An arginine on one strand of a cupin domain-containing protein from Polynucleobacter offers a long, positively charged side chain that can form salt bridges, hydrogen bonds and nonpolar contacts. It belongs to the site addressed here by an antibody Fv. All structures and outcomes are computed, so read every effect on binding as a prediction.

Target sequence: MDQEIFKLALLEKGLPEPILIERKAGQMGEHSHPFEANALILDGNITLTIDGFSTQYNPGDVFHLLPHIKHSESYGPQGVQYLVSRKEAKN

Starting Fv: VH: EVQLVESGGGLVQPGGSLRLSCAASGFTFSDYLMNWVRQAPGKGLEWVSYISDKSLVIYYADSVKGRFTISRDNAKNSLYLQMNSLRAEDTAVYYCARGYEFEDGETIQGIMGYWGQGTLVTVSS VL: DIVMTQSPLSLPVTPGEPASISCRSSQSLFGSDDYSLLDWYLQKPGQSPQLLIYLASKRFSGVPDRFSGSGSGTDFTLKISRVEAEDVGVYYCMQFSGKHTFGQGTRLEIK

The two are predicted to dock like this:
């Protein structure tokens, strides 16, 4: 997905403007967070594992993570850069 | 010691062009997002543009979009601002700033911890 | 676009007394459950701006602990617990949710 298309899709859904995030190669154990995330991968890769199922996201891929969903993350050998819209859950 | 040195400012007529440069030293330039921020005489700060470390993300203030182009050359540790179709309201001191900080295992945009001394651009007929 | 509004715009203070500067955004600056997308900068007379507080509440390296930031969502505050003569200058908040926007600035002066 193109960056401008991604930003327009966020705007149409009333989601926050995305911020640029970078993570170095590595991993993060199982956790959850109180915000919804919509992310476009720009460089490197990230793998999300949810309930034992892993999905790798590469440049141009988008992922969507609902609030409070337990997941773990791993970042490729070159890390990952992505644009992410984070919307705080109401509760 | 982090150093940022702007150059290329000067007097230019409305409709003219100028190219600003920012020379970086004392850090690994290719790891950092870079900003341009300007300040008109006697006025407040106005963010102009940023460019991510790999140039994959570029944002502009609405006031300059379509007229200014930010770029970088990581091999030369240099940040650039090409300014076209200049107007009187573009008269300002232009600062380059390193924008980046590590928090909770992630590096995010914003957070301009290091600034140059600025270069003056005057747009006048 | 996100509008940033500071108050007061002019802040005369007596040395040794506290000072407080408010910054309000037209939209939430939520970054994560741990931070907001807001910085505070100081520009002393004749100098380039310098970062004071990042992510609403974190002090930048070398910034005295008399400076503190607080707030979340749309309302943010910079506090100086005991103003010193060297604190004179213009204070700016800045949001960085995508495009970056400064507030108008607050001029702190010793009276």
């Amino acid at each position: 997905m193109d960056q401008e298309i991604f930003k327009l899709a966020l705007l149409e859904k009333g989601l926050p403007e995305p911020i640029l995030i970078e993570r170095k190669a590595g991993q993060m154990g199982e956790h959850s967070h109180p915000f919804e995330a919509n992310a476009l991968i720009l460089d490197g890769n990230i793998t999300l594992t949810i309930d034992g199922f892993s999905t790798q996201y590469n440049p141009g891929d988008v992922f969507h993570l609902l609030p409070h969903i337990k997941h773990s993350e791993s970042y490729g050998p070159q890390g990952v850069q992505y644009l992410v819209s984070r919307k705080e859950a109401k509760n | 010691e982090v150093q940022l040195v702007e150059s290329g400012g000067g007097l230019v007529q409305p409709g003219g062009s100028l190219r600003l440069s920012c020379a970086a030293s004392g850090f690994t330039f290719s790891d950092y997002l870079m900003n341009w921020v300007r300040q008109a005489p006697g006025k407040g700060l106005e963010w102009v543009s940023y460019i991510s470390d790999k140039s994959l993300v570029i944002y502009y203030a609405d006031s300059v979009k379509g007229r200014f182009t930010i770029s970088r050359d990581n091999a030369k540790n240099s940040l650039y601002l090409q300014m076209n179709s200049l107007r009187a309201e573009d008269t300002a001191v232009y600062y380059c700033a390193r924008g980046y900080e590590f928090e909770d295992g992630e590096t995010i945009q914003g957070i301009m911890g290091y600034w140059g001394q600025g270069t003056l651009v005057t747009v006048s007929s | 676009d996100i509008v940033m509004t500071q108050s007061p715009l002019s802040l005369p203070v007596t040395p040794g007394e506290p000072a407080s500067i408010s910054c309000r955004s037209s939209q939430s600056l939520f970054g994560s459950d741990d931070y907001s997308l807001l910085d505070w900068y100081l520009q002393k007379p004749g100098q380039s701006p310098q970062l004071l507080i990042y992510l609403a509440s974190k002090r930048f390296s070398g910034v005295p602990d008399r400076f503190s930031g607080s707030g979340s969502g749309t309302d943010f505050t910079l506090k100086i617990s005991r103003v010193e003569a060297e604190d004179v200058g213009v204070y700016y908040c800045m949001q960085f949710s995508g495009k970056h926007t400064f507030g108008q600035g607050t001029r702190l002066e010793i009276k």

Numbering runs sequentially along each chain. Antibody residues carry the label VH or VL, and unlabelled residues are the target's. The arginine is R86, which CDR-L1 meets along with P34 and F35. CDR-H3 follows the strand from I19 to R23, while CDR-H2 reaches L20, L42, D43 and Q81.

What do VH L33Y and VH Q109N do in round 1?

Result: The pair is far inferior by the score. Originally, VH L33 grazes L20, while VH Q109 rests against I19 and hydrogen-bonds to the L20 backbone. The variant cannot be placed reliably, so crowding by tyrosine and asparagine's shorter reach are only possible explanations.

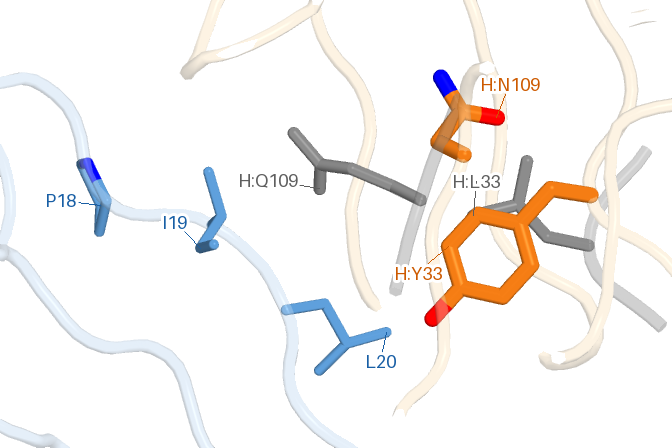
VH L33Y and VH Q109N near P18, I19 and L20, with old side chains gray, new ones orange and target residues blue. The close-ups each come from a single predicted structure, whose polar contacts are dashed; the text follows the consensus of the predictions, so the two can differ.

How do VH D53R and VH G99T fare in round 2?

Result: They are predicted to destabilize the complex. Arginine removes the like-charge pairing of VH D53 with E22, lies against E22 and Q81, and bonds to the Q78 backbone. However, the hydrogen bond to Q81 disappears, as do CDR-H3 bonds to R23 and R86. VH position 99 makes no lasting contact either way.

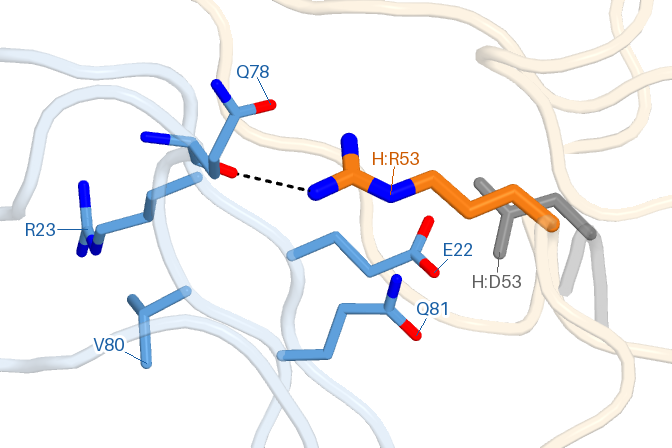
VH D53R near E22, Q78 and Q81.

Round 3 brings VH T107K and VL Y35P; what follows?

Result: These edits are predicted to be very damaging, and the binding geometry becomes uncertain. VH T107 pairs backbones with E22, and VL Y35 hydrogen-bonds to R86. Proline lacks that hydroxyl and may distort the loop.

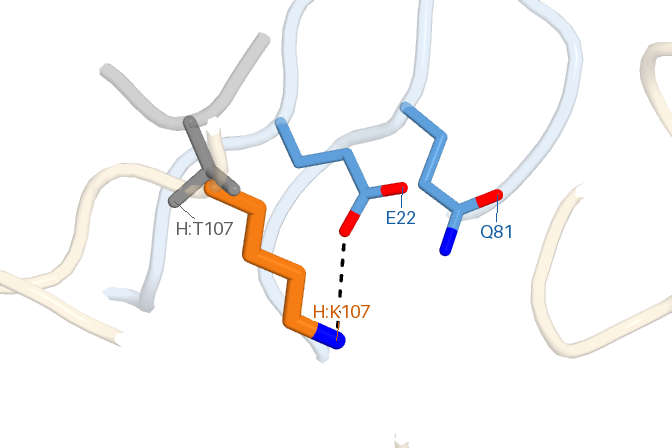
VH T107K beside E22 and Q81.

What about VL Y35N and VL L37H in round 4?

Result: The model predicts strong destabilization. Neither newcomer keeps a target contact, so the bond to R86 and leucine's contact with I19 both go. CDR-H3 also loses contacts with I19, I21 and R23, suggesting that these VL side chains help seat it.

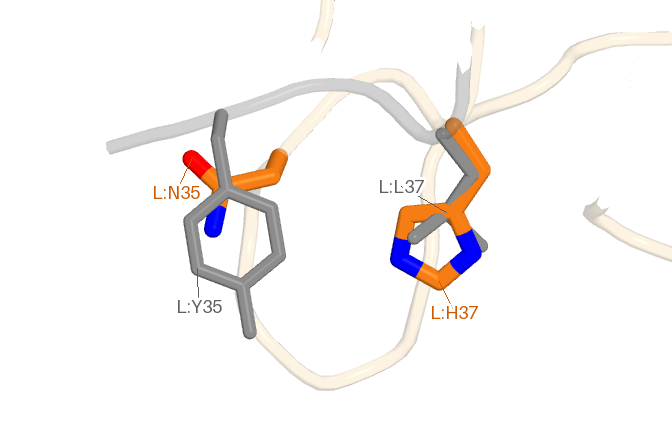
VL Y35N and VL L37H, with the old binder laid onto the new pose.

How does round 5, with VH L56I and VL K99G, compare?

Result: It is much inferior by the score. Isoleucine keeps the backbone bond to Q3 but loses leucine's fit against L42 and D43, perhaps because it branches closer to the backbone. Glycine gains a backbone bond to E17, which VL K99 only brushes.

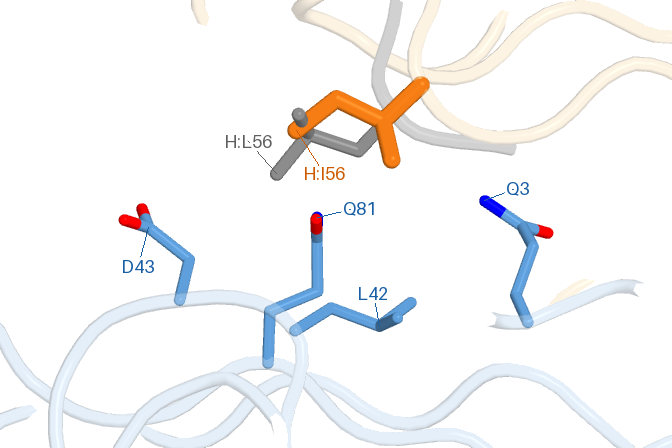
VH L56I near Q3, L42 and D43.

Where do VH L33Q and VL Y35K lead in round 6?

Result: Severe damage is predicted, with no dependable model of the complex. Glutamine puts a polar group near nonpolar L20, and lysine replaces the hydrogen-bond partner of R86 with a like charge. Either could contribute.

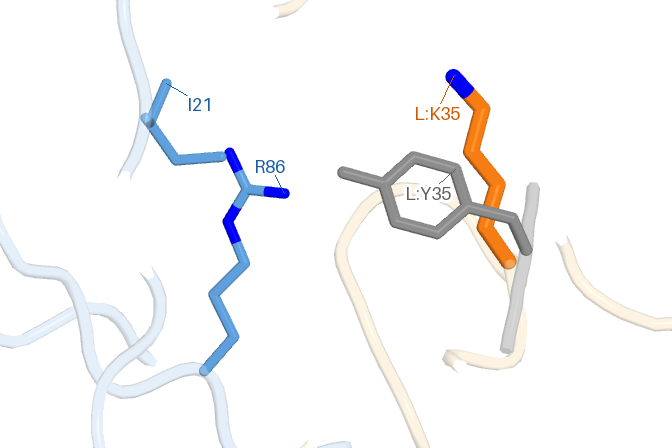
VL Y35K near I21 and R86, laid onto the earlier design's pose.

What happens with VL F30M and VL G31R in round 7?

Result: The pair is predicted to destabilize the complex greatly. Beforehand, VL F30 lies against F35, R86 and E88, and the VL G31 backbone bonds to R86. No trustworthy pose remains, though losing the ring and adding positive charge near R86 are plausible costs.

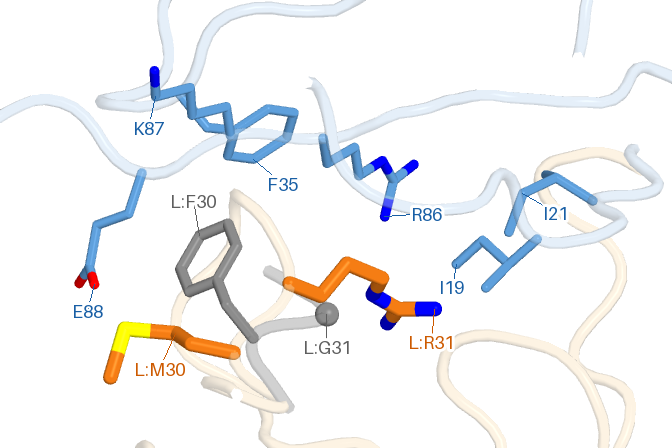
VL F30M and VL G31R near F35, R86 and E88, laid onto the earlier design's pose.

What do VH D53S and VL D33S do in round 8?

Result: They are predicted to be advantageous, and both enter the best design so far. VH S53 keeps a hydrogen bond to Q81 and bonds to E22, probably helped by being small and uncharged. VL S33 meets P34 as aspartate did. VH D31 gains a salt bridge to K24, although CDR-H3 gives up some contacts with I21, R23 and R86.

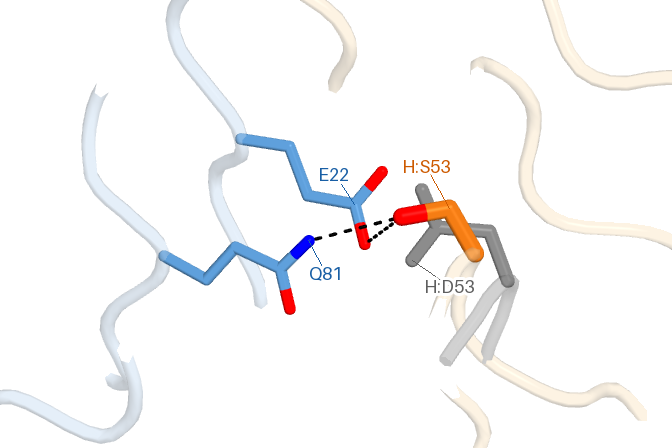
VH D53S beside E22 and Q81.

How do VH E103P and VL S97A perform in round 9?

Result: By the score they are far inferior, and the pose is unresolved. VH E103 has no persistent target contact and VL S97 only skims E17 and I19, so contacts do not explain this. Proline may reshape CDR-H3.

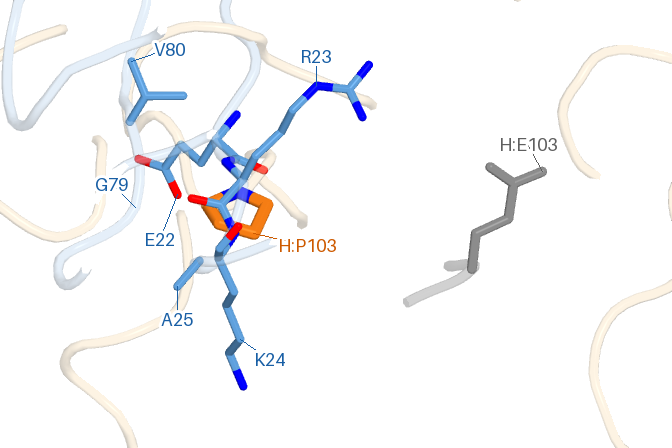
VH E103P near R23, K24 and A25, laid onto the earlier design's pose.

And VH L56R with VH G105H in round 10?

Result: The prediction is heavy damage. Arginine replaces leucine's nonpolar contact with L42 by a bond to its backbone and adds a salt bridge to D43. Histidine loses the backbone pairing of VH G105 with K24, and the VH D31 salt bridge and the VH S53 backbone bond to E22 also go. The new bonds apparently do not compensate.

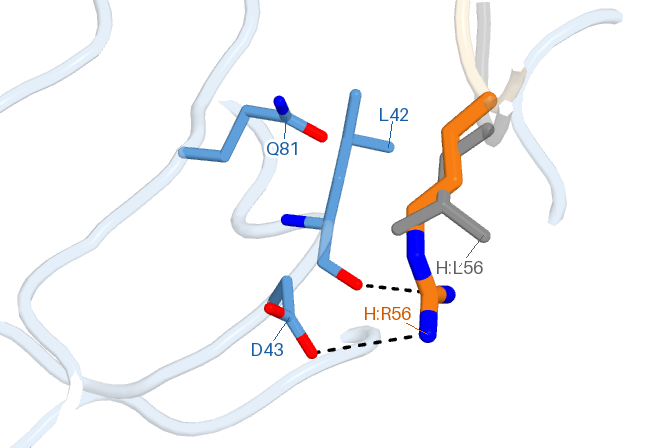
VH L56R near L42, D43 and Q81.

What comes of VH S53V and VH K54M in round 11?

Result: A large destabilization is predicted, leaving no credible placement. Valine lacks the hydroxyl that serine offers E22 and Q81, and methionine cannot reproduce lysine's salt bridge to D43. This polar patch probably needs polar partners.

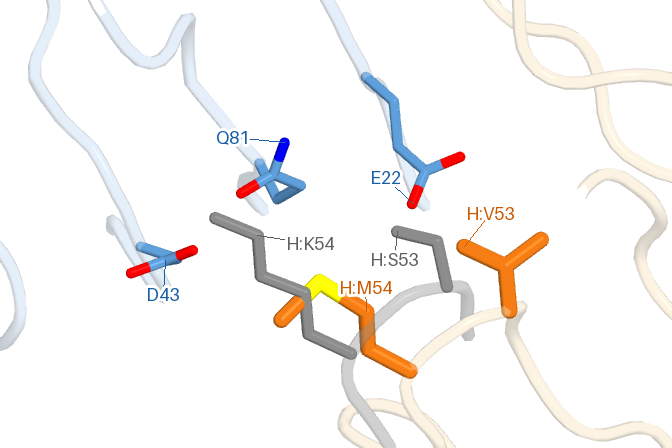
VH S53V and VH K54M near E22, D43 and Q81.

How does round 12 go with VH Y50T and VL S33T?

Result: The variant is inferior by the score. VH position 50 loses its faint contact with L20, and VL T33 only grazes P34 and F35, whereas serine sits against P34. Both changes may loosen the fit.

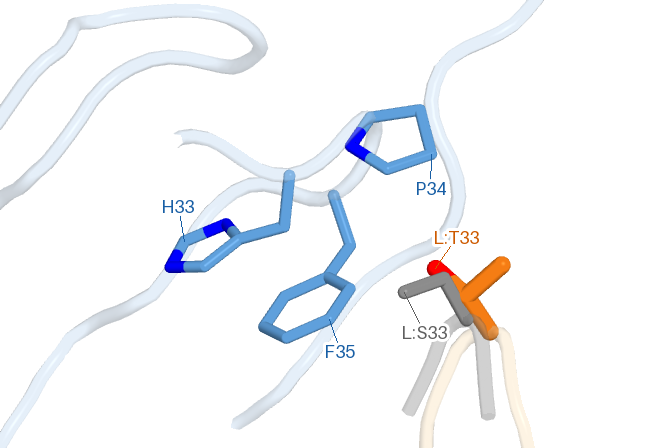
VL S33T near P34 and F35.

What is the effect of VL F30W and VL S33V in round 13?

Result: They are predicted to be highly damaging. Tryptophan keeps contact with E88 but loses F35 and R86, suggesting that the larger ring fits poorly. Valine still meets P34, while VH Q109 loses contacts with L20.

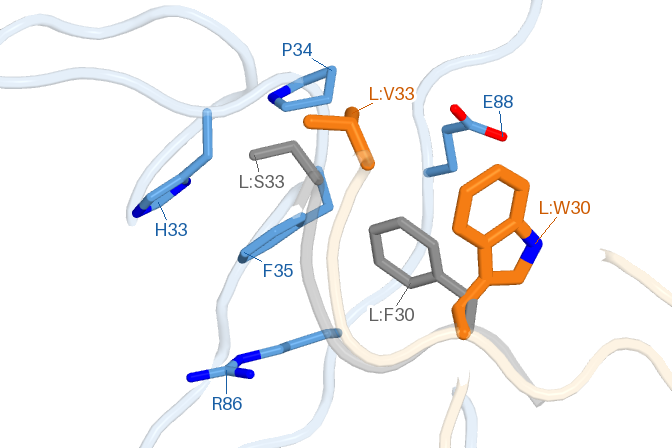
VL F30W and VL S33V near P34, F35, R86 and E88.

What do VH Y50F and VL S33D bring in round 14?

Result: The pair is predicted to be tolerated, with about the same standing, and is not kept. Phenylalanine loses the faint L20 contact, and aspartate meets P34 as serine does. Since this reverses one edit from round 8, VH D53S likely supplied that gain, though VH Y50F blurs the comparison.

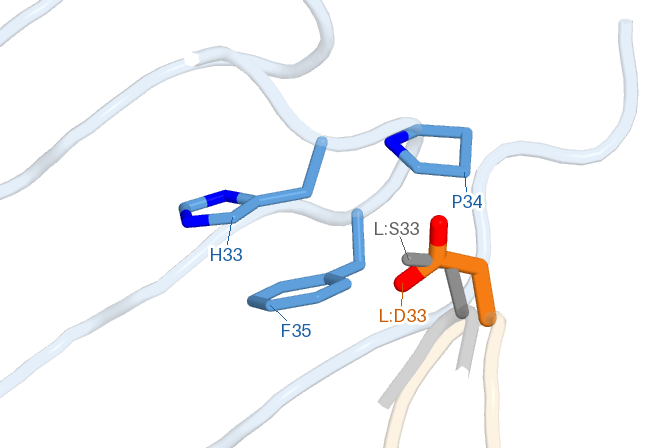
VL S33D near P34 and F35.

How do VH L33I and VL G31F fare in round 15?

Result: They are predicted to stabilize the complex, and both join the best design so far. Isoleucine settles against L20 and E22, which leucine only brushes. Phenylalanine keeps the backbone bond to R86 and adds a ring against I19 and R86. This added packing seems to outweigh lost backbone pairings with K24 and L20, but neither edit can be credited alone.

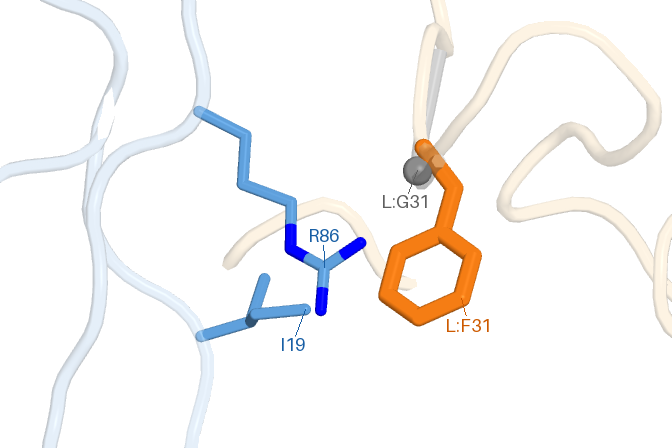
VL G31F beside I19 and R86.

What follows from VH S52E and VH E101D in round 16?

Result: The variant is far inferior by the score and has no reliable pose. VH S52 lightly meets L20 and E22, so glutamate may crowd the spot and repel E22. Shortening VH E101 could also strain its salt bridge to K24.

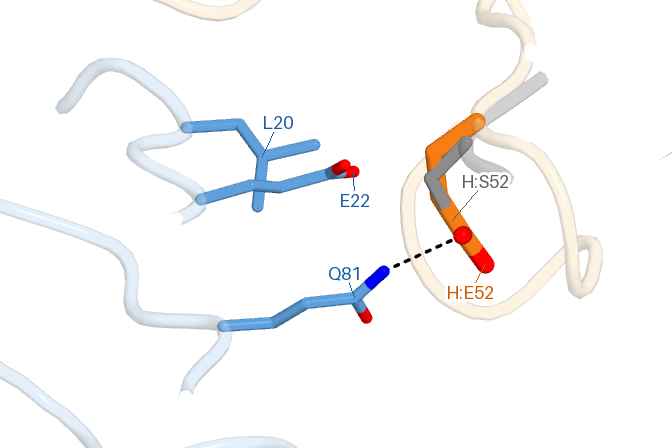
VH S52E near L20, E22 and Q81.

Where does round 17 land with VH Y50H and VL F30L?

Result: It is predicted to destabilize the complex sharply. Histidine loses the light touch on L20. Leucine leaves F35 and scarcely reaches E88, again suggesting that phenylalanine's shape matters. VH Y59 also loses its hydrogen bond to K7.

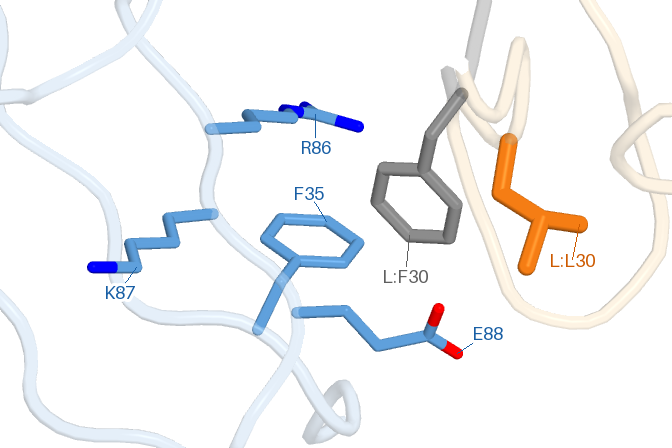
VL F30L near F35, R86 and E88.

The overall best is the round 15 design, carrying VH L33I, VH D53S, VL G31F and VL D33S. It is far superior to the start by the score, and its interface is predicted with confidence.

Final Fv: VH: EVQLVESGGGLVQPGGSLRLSCAASGFTFSDYIMNWVRQAPGKGLEWVSYISSKSLVIYYADSVKGRFTISRDNAKNSLYLQMNSLRAEDTAVYYCARGYEFEDGETIQGIMGYWGQGTLVTVSS VL: DIVMTQSPLSLPVTPGEPASISCRSSQSLFFSSDYSLLDWYLQKPGQSPQLLIYLASKRFSGVPDRFSGSGSGTDFTLKISRVEAEDVGVYYCMQFSGKHTFGQGTRLEIK

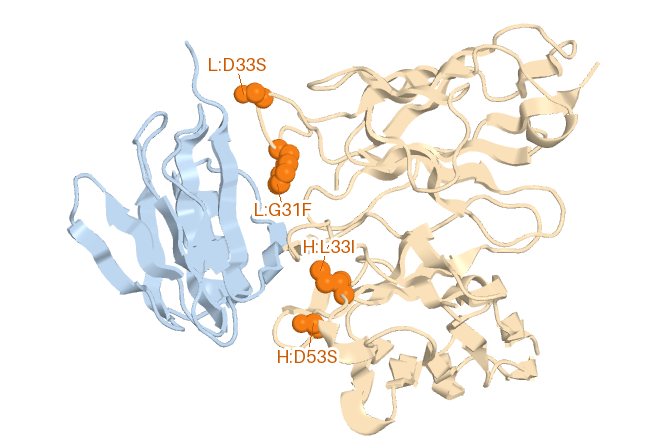
The final complex, with the target pale blue, the binder pale orange and side chains that differ from the start as orange spheres.

The predictions favor nonpolar cover for the target's I19, L20 and I21, supplied by VH I33, VH V57, VH I108, VL F31 and VL L37. They favor VL F30 against F35 and E88, and VH L56 against L42. Along the strand, VH T107 and VH Q109 hydrogen-bond to the target's backbone. E22 and Q81 suit a small, neutral hydrogen-bonding side chain such as VH S53. Opposite charges complete the interface: VH K54 for D43, VH E106 for R23, and VH D31 and VH E101 for K24.

Because every edit came paired, the cautions are inferences. The predictions argue against acids near E22, positive charges near R86, proline in CDR-H3 or CDR-L1, and replacing VL F30, VL Y35 or VH L56, even with a similar residue.